Interviewer: How does a nanobody get a grip on a patch of helix, strand and loop that mixes greasy side chains with charged and polar ones? That is the problem at this site on a 4Fe-4S binding domain protein from Enterocloster.

The target is: MRQVGLYTEWEICTGCNACQIACKDAHDLPLGVNLLKVRCRETRENGQITVRFQPETCRQCRNAPCARACLAGALFFRADGTVGYRRELCSGCGSCRSACPFGQIYPARPQSGIYRCDGCYERRKRGEEPVCVLACPVNCLRFGARDEREEACP

The starting nanobody is: QVQLVESGGGLVQAGGSLRLSCAASGYTSSIIVMGWYRQAPGKERELVAGIEIEYGKPYYADSVKGRFTISRDNAKNTVYLQMNSLKPEDTAVYYCAANPYSYDGEVYWGQGTQVTVSS

In silico complex, binder last:
């Protein structure tokens, strides 16, 4: 199964956070929860600080550690290569959060459950782009399949 | 189709130990995580421990960390739950569960085995 997910042309990202805000709004996320985050990366070279921005979210891992840790079956593999979530099956155990190497799973407090990026599955089923893709003013985001040799989740 | 057969339950004094076993048969190559839930009278079923099959990474409920150990024998398609330092609140029916790779997220359950911890 091909790796499917959000791809970022990070070199052209301006750090405006339009994608992050659109995702939060569209998914009605509570205060303090952002499923897509624009990370600011600083590097020093020859005494000069270089700044770049990288939108990061769930990678929809082909062999997803979060789904492999989910005994309850709440997290599962979709036929389109993304990872699905059924809140009604979630026991609230937190194993998926411990398993995700990218920190992309957030607790749904005070009730049991989690928040994570679902790849805007319902929109994509209707032929629509994820809201983060649509929101980007410089068009640095794409959602789709990639060659397995070029992208791997750990 | 996966069938799960549990064993090892029983009556034990507080502070004692028990070892539960769950043997899987059928389409076991599809199983990605196995483990244990428990249900005490009048309470909802809760996770106890799970183990991811490919890499063997265990996961535990906070209430059993340090006291219970889950392990596996992939050659026998069996997982074990070593339960040490048992407390009366560990009294429950323990159910083995197996979650296969499935686009529908179907979970297989065992028949349950009673664990009773007397004070």
């Amino acid at each position: 199964m091909r790796q499917v997910g959000l791809y970022t042309e990070w070199e052209i990202c301006t750090g405006c956070n339009a994608c992050q805000i659109a995702c939060k709004d569209a998914h009605d996320l509570p205060l303090g929860v952002n499923l897509l985050k624009v990370r600011c990366r600083e590097t020093r070279e020859n005494g000069q600080i270089t700044v770049r921005f990288q939108p990061e979210t769930c990678r929809q891992c082909r062999n997803a550690p979060c789904a492999r840790a989910c005994l309850a079956g709440a997290l599962f593999f979709r036929a389109d290569g993304t990872v699905g979530y059924r809140r009604e099956l979630c026991s609230g155990c937190g194993s998926c959060r411990s398993a995700c190497p990218f920190g992309q799973i957030y607790p749904a407090r005070p009730q049991s459950g989690i928040y994570r990026c679902d790849g805007c599955y319902e929109r994509r089923k209707r032929g629509e782009e994820p809201v983060c893709v649509l929101a980007c003013p410089v068009n640095c985001l794409r959602f789709g399949a990639r060659d397995e040799r070029e992208e791997a989740c750990p | 189709q996966v069938q799960l057969v549990e064993s090892g339950g029983g009556l034990v004094q507080a502070g004692g130990s028990l070892r539960l076993s769950c043997a899987a048969s059928g389409y076991t190559s599809s199983i990605i995580v196995m483990g244990w839930y428990r249900q005490a009278p009048g309470k909802e079923r809760e996770l106890v421990a799970g183990i991811e099959i490919e890499y063997g990474k265990p996961y535990y409920a906070d209430s059993v960390k340090g006291r219970f150990t889950i392990s596996r024998d992939n050659a026998k398609n069996t997982v074990y739950l070593q339960m040490n330092s048992l407390k009366p609140e560990d009294t429950a029916v323990y159910y083995c569960a197996a979650n296969p790779y499935s686009y529908d997220g179907e979970v297989y359950w065992g028949q349950g085995t009673q664990v009773t911890v007397s004070s």

Designer: The structures are computed, so every effect on binding is a prediction, not a measurement. Numbering runs sequentially along each chain, without an antibody scheme. The starting design is our current lead, and it has no reliable placement on the target.

Interviewer: So there are no contacts to go on. Is the binder swap E52Y, in CDR2, bad news for binding?

Designer: Yes, predicted binding suffers. An acid becomes an aromatic ring, and the placement stays uncertain.

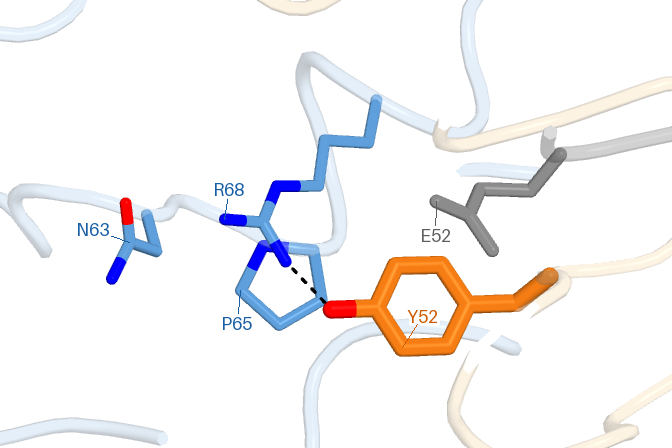
E52Y is shown with the old side chain gray, the new one orange, and target N63, P65 and R68 blue. These views use one predicted model apiece and draw its polar contacts as dashes; a bond that most other predictions lack is treated as absent in the text.

Interviewer: If S102D were made in CDR3, would binding suffer?

Designer: Yes, it is expected to. The swap adds negative charge, with no dependable interface to explain the drop.

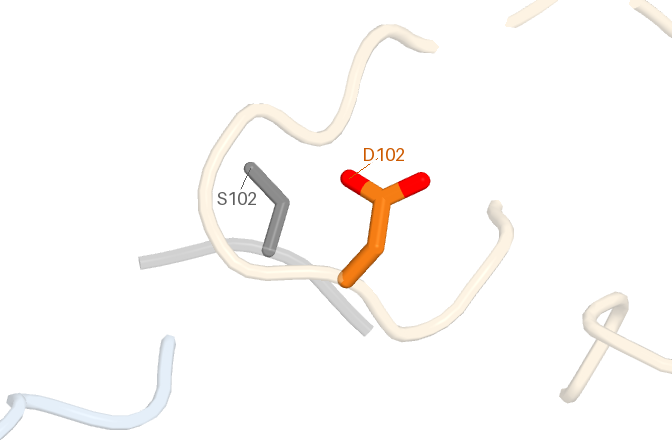
S102D is shown with no target residue close enough to draw.

Interviewer: Is binding lost with M34R, in CDR1?

Designer: Yes, modelled binding declines. A hydrophobic side chain becomes a charged one, and the placement remains unresolved.

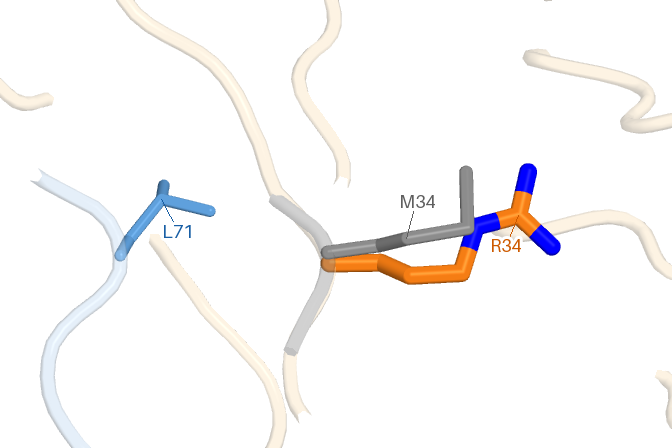
M34R is shown with target L71.

Interviewer: Compare M34H with the current lead: which binds more tightly?

Designer: The lead, by prediction. Both replacements are more polar than methionine and may suit the nanobody's fold less well, but neither gives a trustworthy complex.

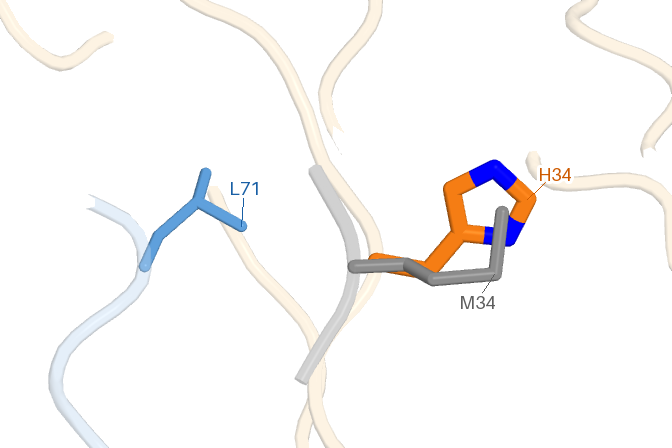
M34H is shown with target L71.

Interviewer: Frankly, is Y103E in CDR3 bad news?

Designer: Yes, computed binding suffers. An aromatic ring gives way to an acid, and the binder still has no clear seat.

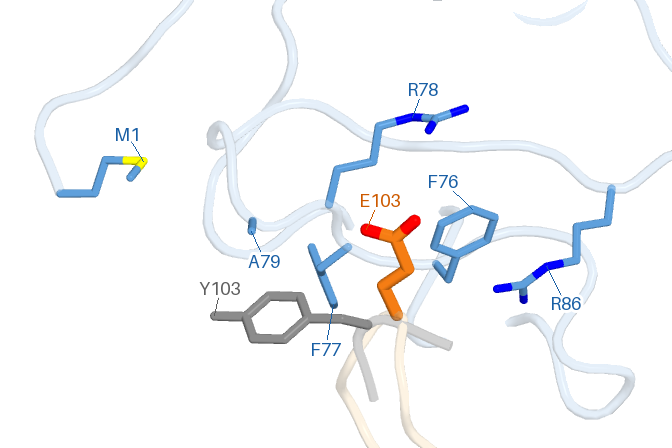
Y103E is shown with target residues including F77, R78, A79 and R86.

Interviewer: Would binding suffer with K57I, in CDR2?

Designer: Yes, in the prediction. A flexible, charged side chain becomes branched and greasy, but the geometry is too uncertain to say why that hurts.

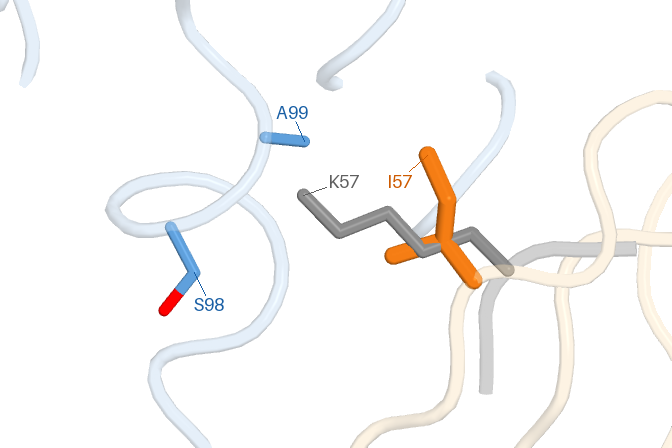
K57I is shown with target S98 and A99.

Interviewer: Is binding lost with Y101W, in CDR3?

Designer: Yes, it is predicted to decline. The larger ring leaves the placement unsettled, so the starting design remains the current lead.

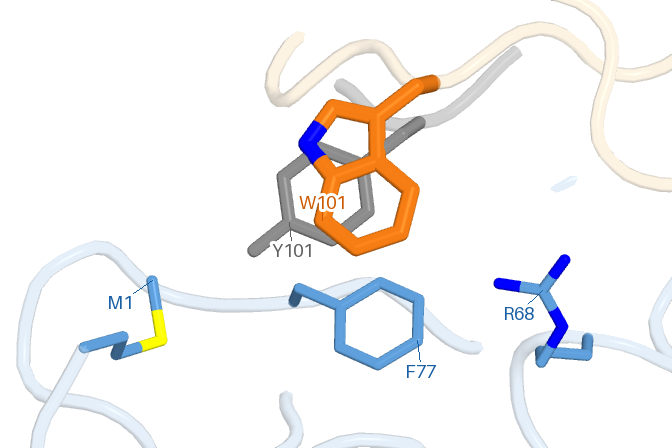
Y101W is shown with target M1, R68 and F77.

Interviewer: Which binds more tightly, the candidate with N99R in CDR3 or the current lead?

Designer: The candidate, by a large predicted margin, and it becomes the current lead. The binder now has a credible placement. Its R99 hydrogen-bonds to the backbone of target A67, C70 and L75 and rests against G73. Arginine probably reaches a cluster of carbonyl oxygens that asparagine is too short to span, anchoring the complex.

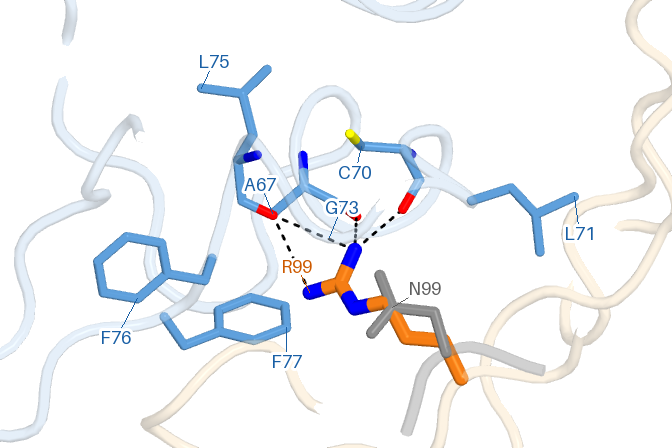
N99R is shown with target residues including A67, C70, G73 and L75.

Interviewer: With N99R carried forward, binder Y101 lies against target F77. Is Y101P bad news?

Designer: Yes, predicted binding suffers badly. Proline still touches F77, but binder V107 loses target A72. Proline may distort CDR3, and it cannot offer an aromatic face. Since tryptophan also fares worse, albeit without R99, tyrosine's particular shape may matter.

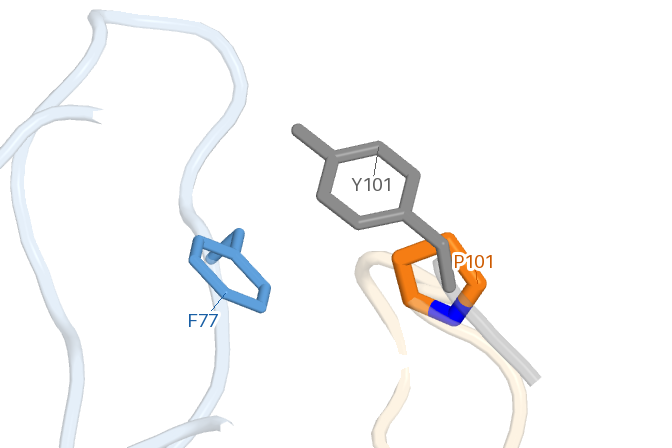
Y101P is shown with target F77.

Interviewer: In CDR1, I32 sits against target R68 and F77. If I32T were made, would binding suffer?

Designer: Yes, severely, according to the model. Threonine keeps R68 and hydrogen-bonds to its backbone, but loses F77. Binder E52 shifts its packing from target R68 to A69. Binder Y59 trades packing on A69 for a bond to its backbone and a contact with target C93, while binder V107 loses target A72. The new hydrogen bonds apparently cannot repay the lost hydrophobic fit.

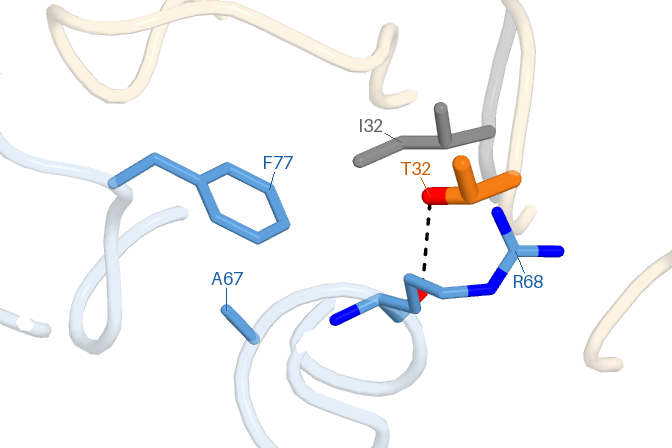
I32T is shown with target A67, R68 and F77.

Interviewer: E54, in CDR2, leans on target R68 and forms a salt bridge with it. Is binding lost with E54V?

Designer: Yes, computed binding declines. Valine still touches R68 but cannot pair with its charge, which suggests that the acid is what counts.

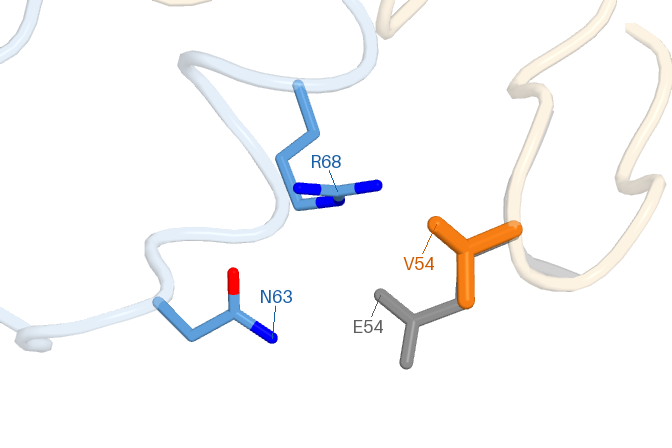
E54V is shown with target N63 and R68.

Interviewer: Binder E52 also touches target R68 and makes a salt bridge to it. Which binds more tightly, E52Q or the current lead?

Designer: The lead is predicted to. Glutamine is similar in size but neutral, and it leaves R68 for target A69, while binder Y59 moves from A69 to target C93. Lost charge is the likely cause, which would also fit E52Y.

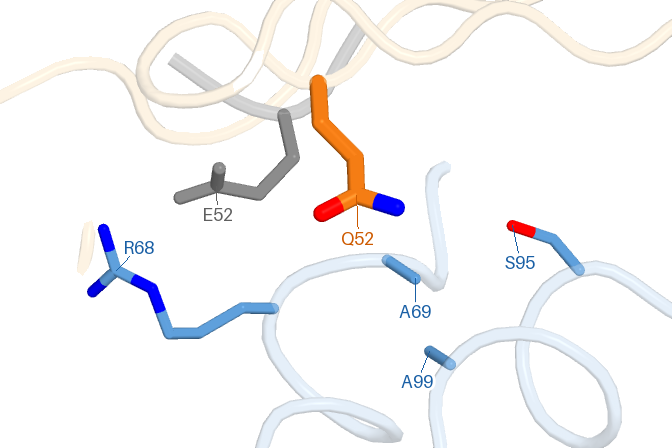
E52Q is shown with target R68, A69, S95 and A99.

Interviewer: Y59, in CDR2, rests on target A69, S95 and A99. Is Y59F bad news?

Designer: No, the prediction is about neutral, and the current lead stays. Phenylalanine keeps A69 and S95 but loses A99 at little apparent cost, so the hydroxyl seems dispensable.

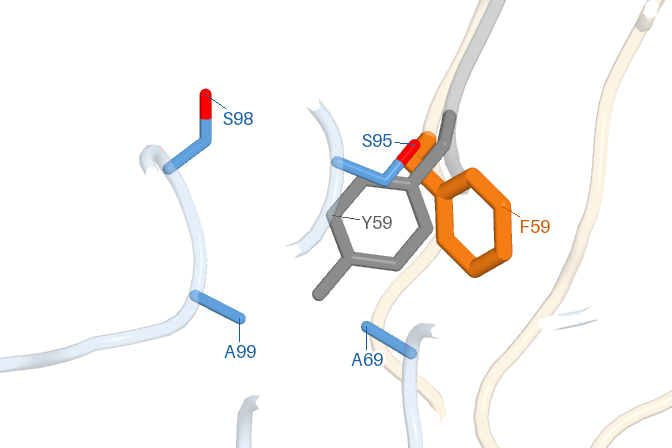
Y59F is shown with target A69, S95, S98 and A99.

Interviewer: Back in CDR1, V33 nestles against target R68 and L71. If V33P were made, would binding suffer?

Designer: Yes, modelled binding falls sharply. Proline keeps L71 but loses R68, and binder Y59 slips off target A69 and S95 and picks up C93. Proline restricts the backbone and removes an amide hydrogen, so it may reshape this stretch and disturb how the rest of the binder sits.

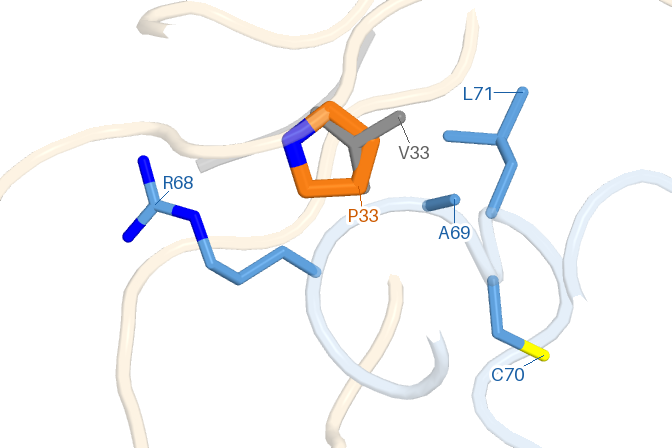
V33P is shown with target R68, A69, C70 and L71.

Interviewer: The current lead still has Y59 against target A69, S95 and A99. Is binding lost with Y59H?

Designer: No, it is expected to hold roughly steady, so the lead is unchanged. Histidine touches target C93, G94 and S95 and hydrogen-bonds to the C93 backbone. This position seems to accept different rings making different contacts.

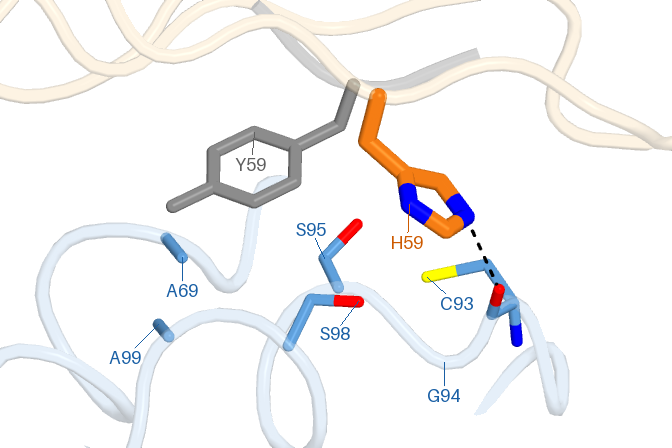
Y59H is shown with target residues including A69, C93, G94 and S95.

Interviewer: At the start of CDR3, A97 is in contact with target L71. Compare A97G with the current lead: which binds more tightly?

Designer: The A97G candidate, by prediction, and it becomes the current lead, with N99R retained. Glycine only grazes L71, but two binder framework residues gain contacts: W109 meets target L71, and Y37 touches and hydrogen-bonds to target S91. Removing the methyl group probably makes room for the framework to settle closer.

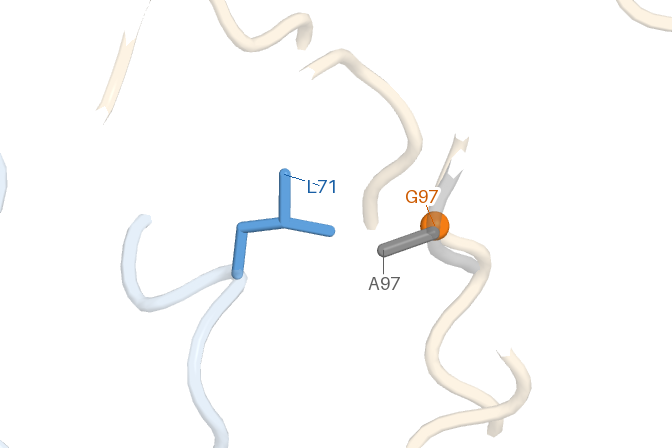
A97G is shown with target L71.

Interviewer: In CDR2, Y55 just brushes target N63. Is Y55E bad news for binding?

Designer: No, computed binding is about the same, and the swap is not kept. Glutamate makes only glancing contact with target R68, with no salt bridge. Both side chains seem too peripheral to contribute much.

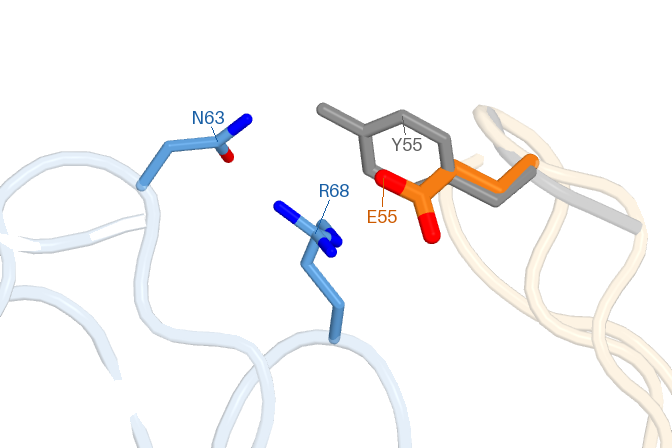
Y55E is shown with target N63 and R68.

Interviewer: Which design comes out best overall?

Designer: The one carrying N99R/A97G. It is predicted to bind far better than the starting nanobody, and its interface is modelled with confidence.

Its sequence is: QVQLVESGGGLVQAGGSLRLSCAASGYTSSIIVMGWYRQAPGKERELVAGIEIEYGKPYYADSVKGRFTISRDNAKNTVYLQMNSLKPEDTAVYYCGARPYSYDGEVYWGQGTQVTVSS

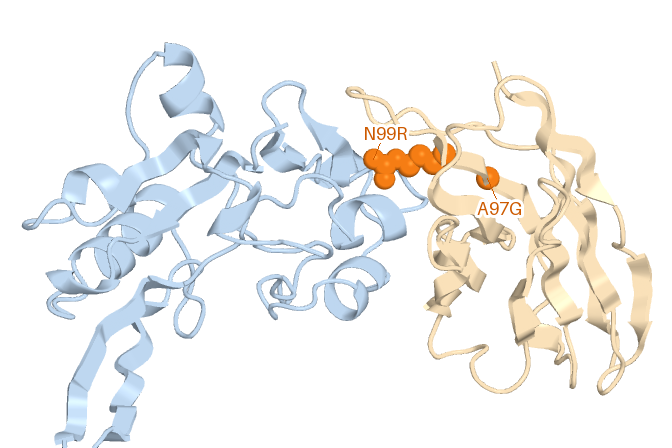
The whole complex is shown with the target pale blue, the binder pale orange, and the N99R/A97G positions as orange spheres.

Interviewer: So what does this target want from a binder?

Designer: Above all, the predictions favor an arginine at binder position 99, long enough to hydrogen-bond to the backbone of target A67, C70 and L75. They favor glycine over alanine at 97, which appears to let binder Y37 and W109 close in around target S91 and L71. They also favor acids at both 52 and 54 to pair with target R68.

Around those anchors, the preference is for hydrophobic fit: binder I32 and Y101 against target F77, and binder V33 against target L71. Binder Y103 lies along target F77, R78 and A79, though the evidence for keeping it, like that for binder M34, comes from candidates with uncertain placement. There is more freedom at binder position 59, which accepts tyrosine, phenylalanine or histidine, and at 55, which accepts tyrosine or glutamate.

The predictions argue against proline at 33 or 101, against the smaller, polar threonine at 32, and against neutralizing either acid that pairs with target R68.